A lysine in one of the target's helices played a double role at the binding site, offering the starting design both a charged tip and a nonpolar stem. Nearby lay a hydrophobic helical surface and an exposed strand edge. The target was a ferrous iron transporter FeoA-like domain-containing protein from unclassified Acidobacteriota, and the design was a 92-residue minibinder. All structures and outcomes described here came from computational prediction, and none was measured.

Target sequence: MVPLAFVESGSEVEILDFRCGGKCSCRLRELGIVKGCRYLVSTGAKNGPFILSDGETRIGIGAGIAMKVLVREVACG

Starting design: QPLHPNGYFIFMEFPVEGKIVRFIIPFHSEKEFDEFMNSGPKDIRKIRRLIRSIERAAKNGESPEKIAEMVREFYEKHPELKKYLSLEIEPQ

This is the structural model for those sequences.
Amino acid sequence: MVPLAFVESGSEVEILDFRCGGKCSCRLRELGIVKGCRYLVSTGAKNGPFILSDGETRIGIGAGIAMKVLVREVACG
Amino acid sequence: QPLHPNGYFIFMEFPVEGKIVRFIIPFHSEKEFDEFMNSGPKDIRKIRRLIRSIERAAKNGESPEKIAEMVREFYEKHPELKKYLSLEIEPQ
């Protein structure tokens, strides 16, 4: 598993965990960032923002937060 | 587009009739992010409800002016959340 901040643009990822405390998972879930869910990642710049897309909504995350979101890359479908 | 320079922010985007509606949650530090994530759940639920309402309005063909009015009414009801939520409307 790796921080989202290290994921290349165009990759699909699955959210595995968060490095931001016990309530962080619930709070991020309410904003649409959910453990076990898959997102297409895009970024316009090396230091973000990192855009997560589930097909309907685009969620952008700054680089500092992207270091706290742990993911695995999903094989190309 | 200018985002918070310290790397601690979240935004959500929706297309609305040739425009992009973006909600930005800026955190002024890692400490503020940690505090927000460990605070009570009420504030995030109110923000989520607003975002869902605006998404529904956009799908129903409401104007960007109507969406701006919905956000204005939200700020009037929840002035304490104004610090945590910005609205931008941009041409697509």

In the starting complex, the binder's first strand paired with the target's strand edge, with backbone hydrogen bonds from F9, F11 and E13 to target G62, G60 and R58, respectively. A binder helix lay alongside, placing F33 against that lysine, target K68, and M37 and I44 around target R27. Each variant was made from the best design so far, called the working design, and only improvements were carried forward.

## Variant 1

The mutation set Y8→N + F9→Y was predicted to underperform the starting design. In the loop before the binder's first strand, N8 still lay against target G64 and I65, though with less nonpolar surface than tyrosine. Binder Y9 kept its backbone bond to target G62 but left P49, and the salt bridge from binder E30 to target K68 disappeared. Neither mutation could be blamed alone.

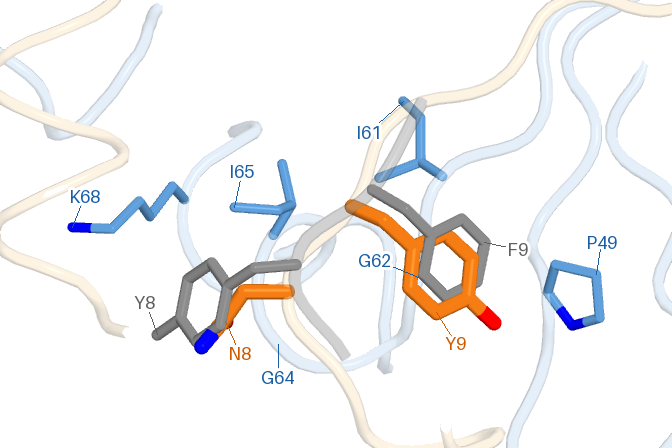
Y8→N + F9→Y near target P49, G62, G64 and I65, with old side chains gray, new ones orange and target residues blue. Here and below, any dashes link polar atoms that lie close in one sampled model; the discussion ignores those that don't recur across predictions.

## Variant 2

The F9→V + F27→M + E30→Q + I44→D mutant was expected to bind far less avidly than the working design, and it could not be placed reliably on the target. It removed aromatic rings that had met target P49 and I65, neutralized a partner of target K68, and put a carboxylate where isoleucine had touched target L31. Several parts of the interface were probably weakened together.

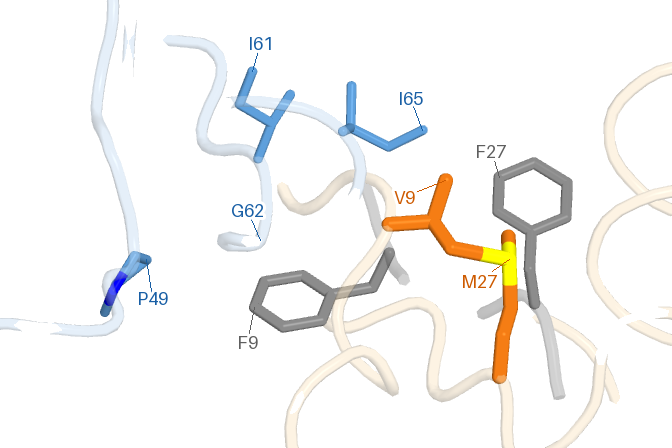
F9→V + F27→M with target P49, I61, G62 and I65.

## Variant 3

With F9→K + I10→R + M37→S installed, the design was predicted to be a far inferior binder, with no dependable binding geometry. Positive charges replaced strand residues that had covered target P49, I61 and I65. In the binder helix, serine offered little of the bulk that methionine had laid against target C24, R27 and L28. Lost hydrophobic packing was a likely cause.

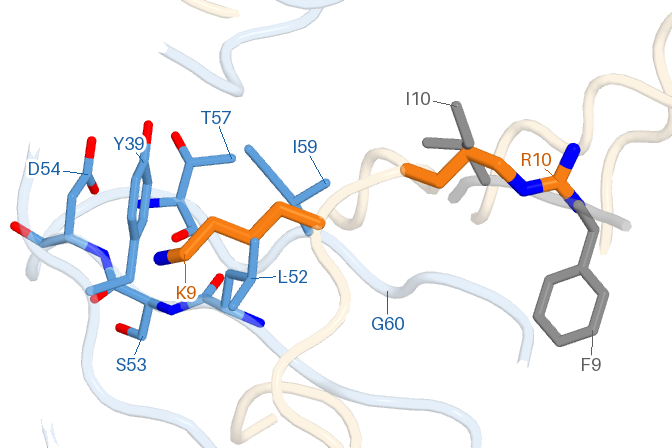
F9→K + I10→R, overlaid on the earlier design's pose, with target L52, T57, I59 and G60.

## Variant 4

The F27→H + E30→D + F33→L variant engaged the target far less strongly in the prediction, and its position was uncertain. Binder F27 and F33 had both rested on target I65, while binder E30 and F33 had met target K68. Smaller or more polar replacements may have failed to fill this corner, even though aspartate preserved the negative charge.

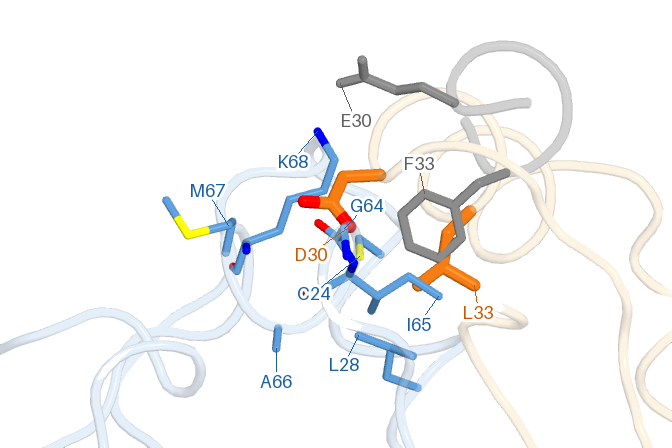
E30→D + F33→L, overlaid on the earlier design's pose, with target C24, L28, I65 and K68.

## Variant 5

When G7→S + E13→N + M37→Y + P41→D was made, predicted recognition deteriorated sharply, and no trustworthy complex emerged. Binder G7 had bonded to the backbone of target A63, G64 and I65, and binder E13 had formed a salt bridge with target R58. Binder M37 and P41 had flanked target R27. Crowding by tyrosine and loss of the charge pair were plausible but inseparable causes.

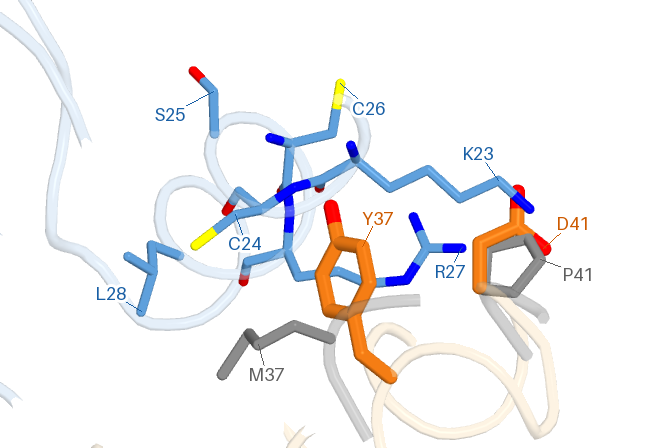
M37→Y + P41→D, overlaid on the earlier design's pose, with target C24, R27 and L28.

## Variant 6

The pair F27→Y + N38→E fell far short of the working design in predicted binding. Binder Y27 touched target I65 as phenylalanine had. In the helix, N38 had only grazed target C20 and K23, whereas E38 made a backbone hydrogen bond to K23. Binder F9 lost target I61, but these modest shifts did not explain so large a decline.

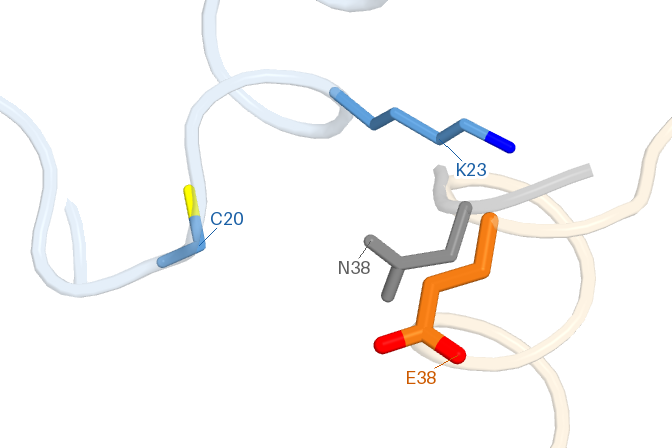
N38→E with target C20 and K23.

## Variant 7

The Y8→F + E55→P mutant was expected to bind about as well as the working design and was not retained. Binder F8 kept target G64 and I65 and also reached K68, suggesting that the tyrosine hydroxyl was dispensable. Proline removed a negative charge near target E56, but it also tends to disturb helices. Contacts elsewhere were both gained and lost, so opposing effects may have cancelled.

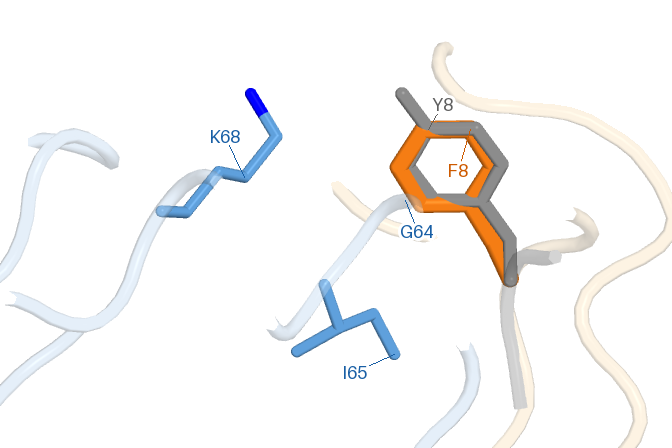
Y8→F with target G64, I65 and K68.

## Variant 8

With M12→Y + D34→E installed, the design was predicted to be a superior binder. On the strand, Y12 preserved methionine's contact with target I59 and added a hydrogen bond to the backbone of target L31. On the helix, D34 had scarcely reached target K68, whereas the longer E34 formed a salt bridge with it. Either new polar contact could have contributed, and both mutations entered the working design.

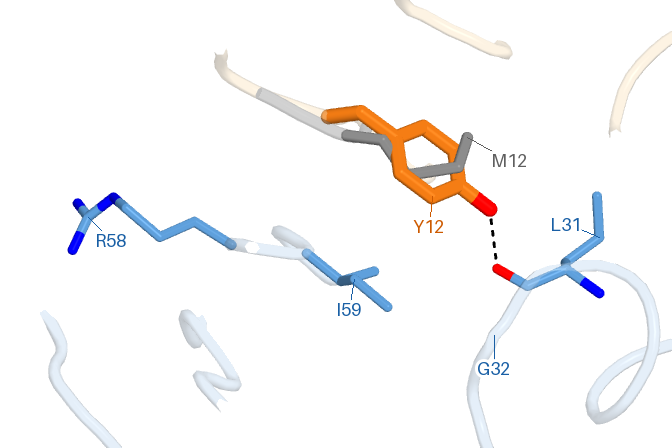
M12→Y with target L31, G32, R58 and I59.

## Variant 9

The G7→E + Y8→N variant was computed to engage the target less strongly than the new working design. Binder E7 lost glycine's backbone bonds to target A63, G64 and I65. Binder N8 still touched target I65 and bonded to its backbone, but gave up the ring's packing on G64 and K68. As in variant 1, asparagine here accompanied a decline, although it was not tested alone.

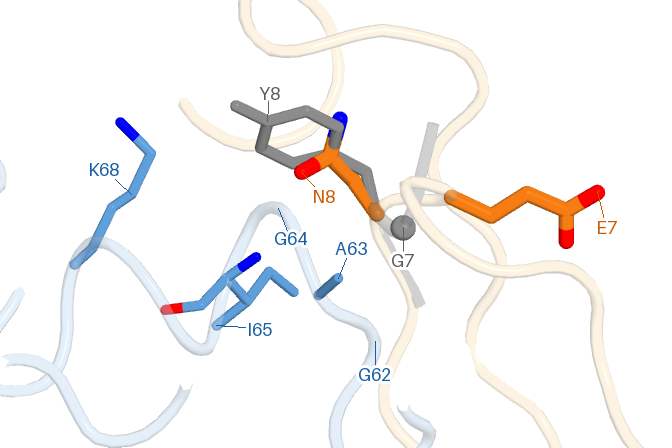
G7→E + Y8→N with target A63, G64, I65 and K68.

## Variant 10

Once Y8→P + Y12→M + S39→I was introduced, predicted recognition deteriorated greatly, leaving the binder without a reliable placement. The mutations removed the loop's aromatic ring and the hydroxyl able to bond to target L31, and replaced a serine whose backbone had bonded to target R27. Because the starting design had docked with M12, that reversion alone seemed an insufficient explanation.

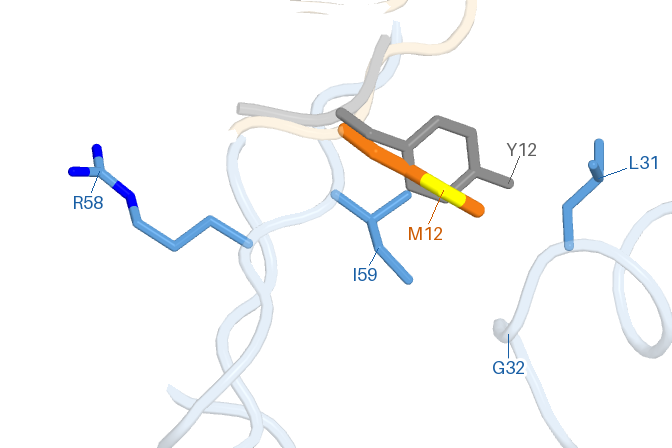
Y12→M with target L31, G32, R58 and I59.

## Variant 11

The set F9→W + E13→R + I25→M + G40→S was predicted to underperform the working design. Binder W9 added packing on target G60 and I61, M25 settled against target L31, and position 40 remained marginal. However, binder R13 brought a positive charge beside target R58, losing both the salt bridge and the backbone bond. That repulsion may have outweighed the extra packing.

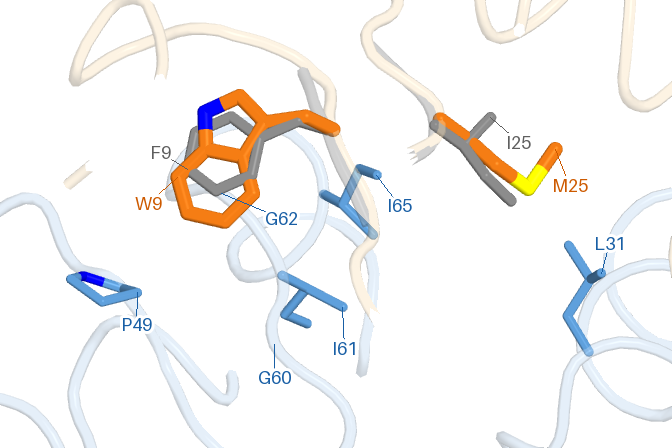
F9→W + I25→M with target L31, P49, G60 and I61.

## Variant 12

The Y8→V + I10→T + M37→W mutant was expected to bind far less avidly, and its binding mode was unresolved. Smaller residues replaced binder Y8 and I10, both of which had covered target I65. Tryptophan may also have been too bulky for the space by target C24 and L28 that flexible methionine had occupied.

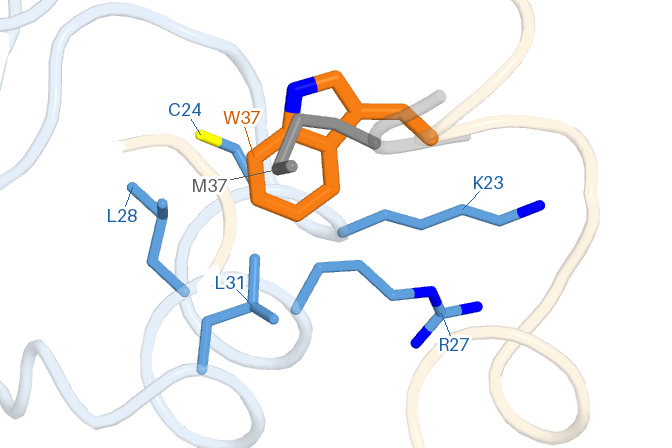
M37→W, overlaid on the earlier design's pose, with target C24, R27, L28 and L31.

## Variant 13

Installing F9→Y + P26→A + P41→E gave a binder predicted to be superior, and it became the working design. Binder Y9 kept the contacts with target P49 and G62, E41 lay on target R27 as proline had, and position 26 stayed off the interface. Binder N38 gained a hydrogen bond to the backbone of target K23, while binder Y8 and F27 lost some packing. The contacts did not clearly account for the gain, but tyrosine at position 9 was evidently tolerated.

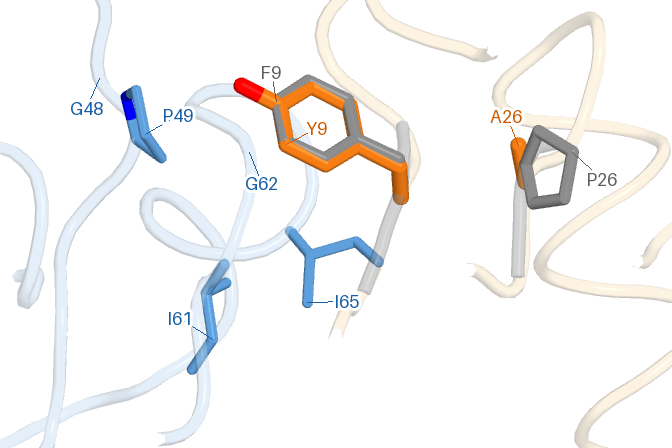
F9→Y + P26→A with target P49, I61, G62 and I65.

## Variant 14

The S53→A + E55→A variant engaged the target about as strongly as the working design in the model and was set aside. Binder S53 had made no lasting contact, and E55 had only brushed target T57. Neither alanine made a stable contact, consistent with this stretch of helix contributing little.

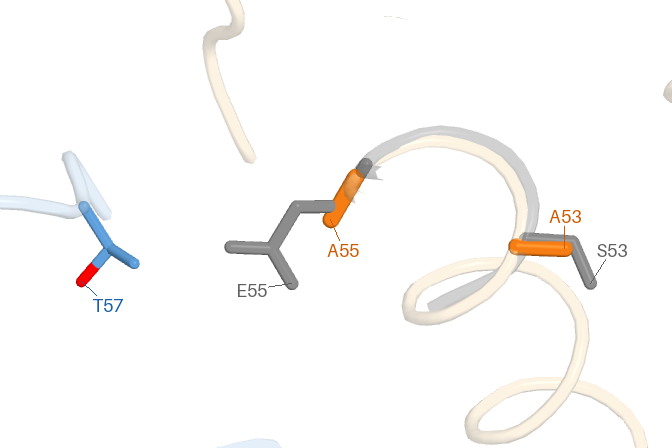
S53→A + E55→A with target T57.

## Variant 15

When I10→L + E17→K + D43→E was made, predicted recognition continued essentially unaltered, and the working design stood. Binder I10 had rested on target I65, whereas L10 only skimmed it and nearby residues. Binder positions 17 and 43 stayed clear of the target. Position 10 thus appeared to accept another aliphatic side chain of the same size.

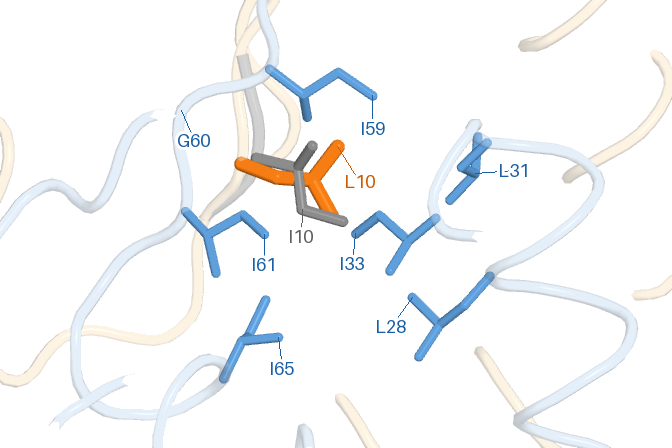
I10→L with target L31, G60, I61 and I65.

## Variant 16

The pair Y8→D + Y12→R was predicted to underperform the working design by a wide margin. Binder R12 lay along target T57 and I59 but lost tyrosine's packing and hydrogen bond at target L31. Binder D8 gained a bond to the backbone of target G64, yet neighboring G7 lost its bonds to target A63, G64 and I65. Charged side chains seemed poor substitutes for rings on these largely nonpolar surfaces.

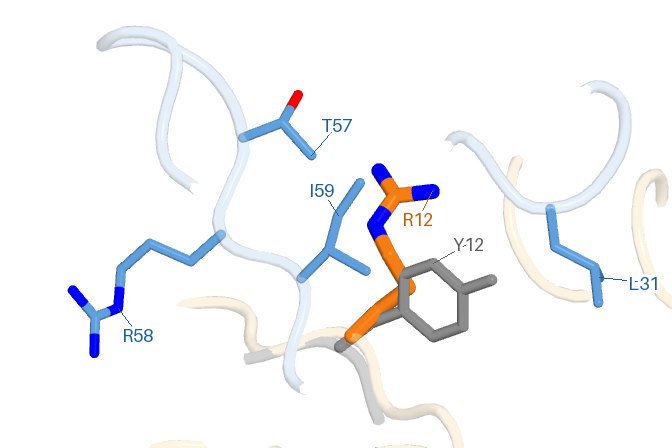
Y12→R with target L31, T57, R58 and I59.

## Variant 17

The E13→W + F33→D + K59→N mutant was expected to bind far less avidly. Binder W13 traded the bonds to target R58 for contact with I51, and N59 lost a faint contact with target E56. Binder D33 gave up phenylalanine's packing on target C24, I65 and K68. It formed a salt bridge with K68, but binder E30 and E34 lost theirs, so the new charge apparently displaced existing partners at the cost of hydrophobic cover.

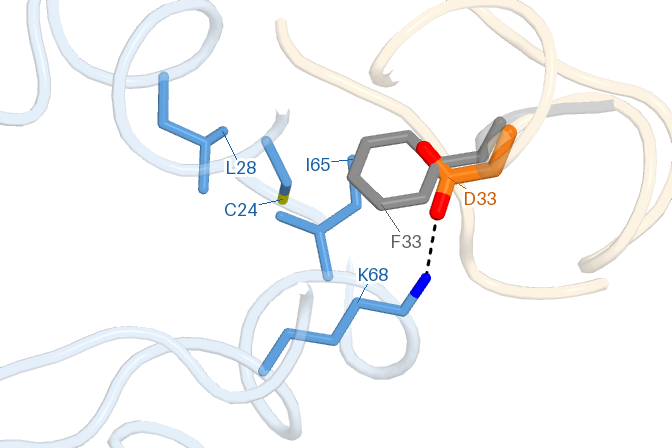
F33→D with target C24, L28, I65 and K68.

## Variant 18

With Q1→G + G7→E + H28→S + F36→M installed, the design was predicted to be a superior binder, and the mutations were kept. Of glycine's backbone bonds, binder E7 retained only that to target G64. Binder M36 lightly touched target R27, and positions 1 and 28 remained out of contact. Binder F33 and N38 gained contacts with target C20, while E13 lost its backbone bond to target R58. A better-seated helix was a possible explanation, though no single mutation could be credited.

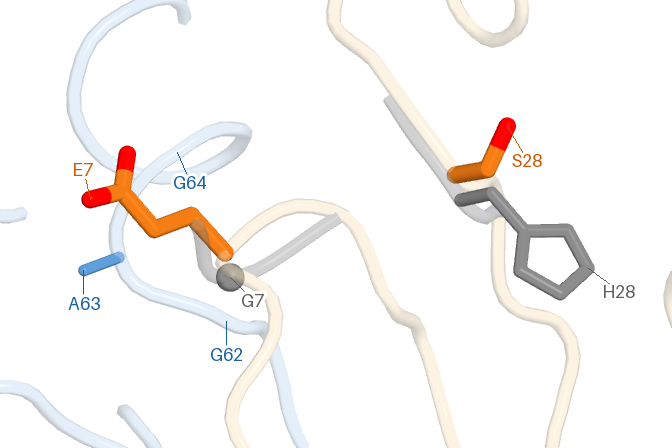
G7→E + H28→S with target G62, A63 and G64.

## Final design

Variant 18 was the best design overall, with a confidently modelled interface and far better predicted binding than the start. It combined the mutations of variants 8, 13 and 18.

Final sequence: GPLHPNEYYIFYEFPVEGKIVRFIIAFSSEKEFEEMMNSGEKDIRKIRRLIRSIERAAKNGESPEKIAEMVREFYEKHPELKKYLSLEIEPQ

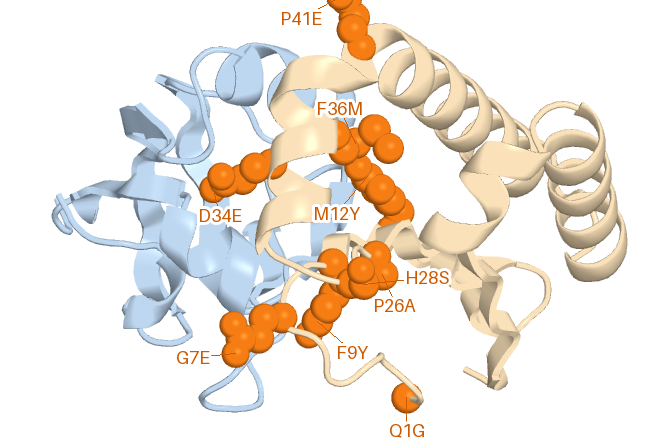
The whole final complex, with the target pale blue, the binder pale orange and side chains that differ from the start as orange spheres.

## What the target favored

The predictions favored a binder strand paired to target G60 and G62 through the backbones of binder positions 11 and 9, both carrying aromatic rings against target P49. An aromatic residue at binder position 8 and an aliphatic one at 10 suited target I65. Tyrosine at binder position 12 combined packing on target I59 with a hydrogen bond to the backbone of target L31.

On the binder helix, the predictions favored phenylalanine at 33, methionine at 37 and isoleucine at 44, covering target I65, C24, L28 and L31. Polar contacts bordered this patch, with binder glutamates at 30 and 34 pairing with target K68, and binder N38 bonding to the target backbone at C20, G22 and K23.

The predictions disfavored variants that put charged or small polar residues in place of the hydrophobic core, a bulky ring at binder position 37, or a positive charge beside target R58. Because every variant combined mutations, these preferences remained inferences, but together they favored keeping the paired strand and nonpolar patch intact while adding polar contacts at the rim.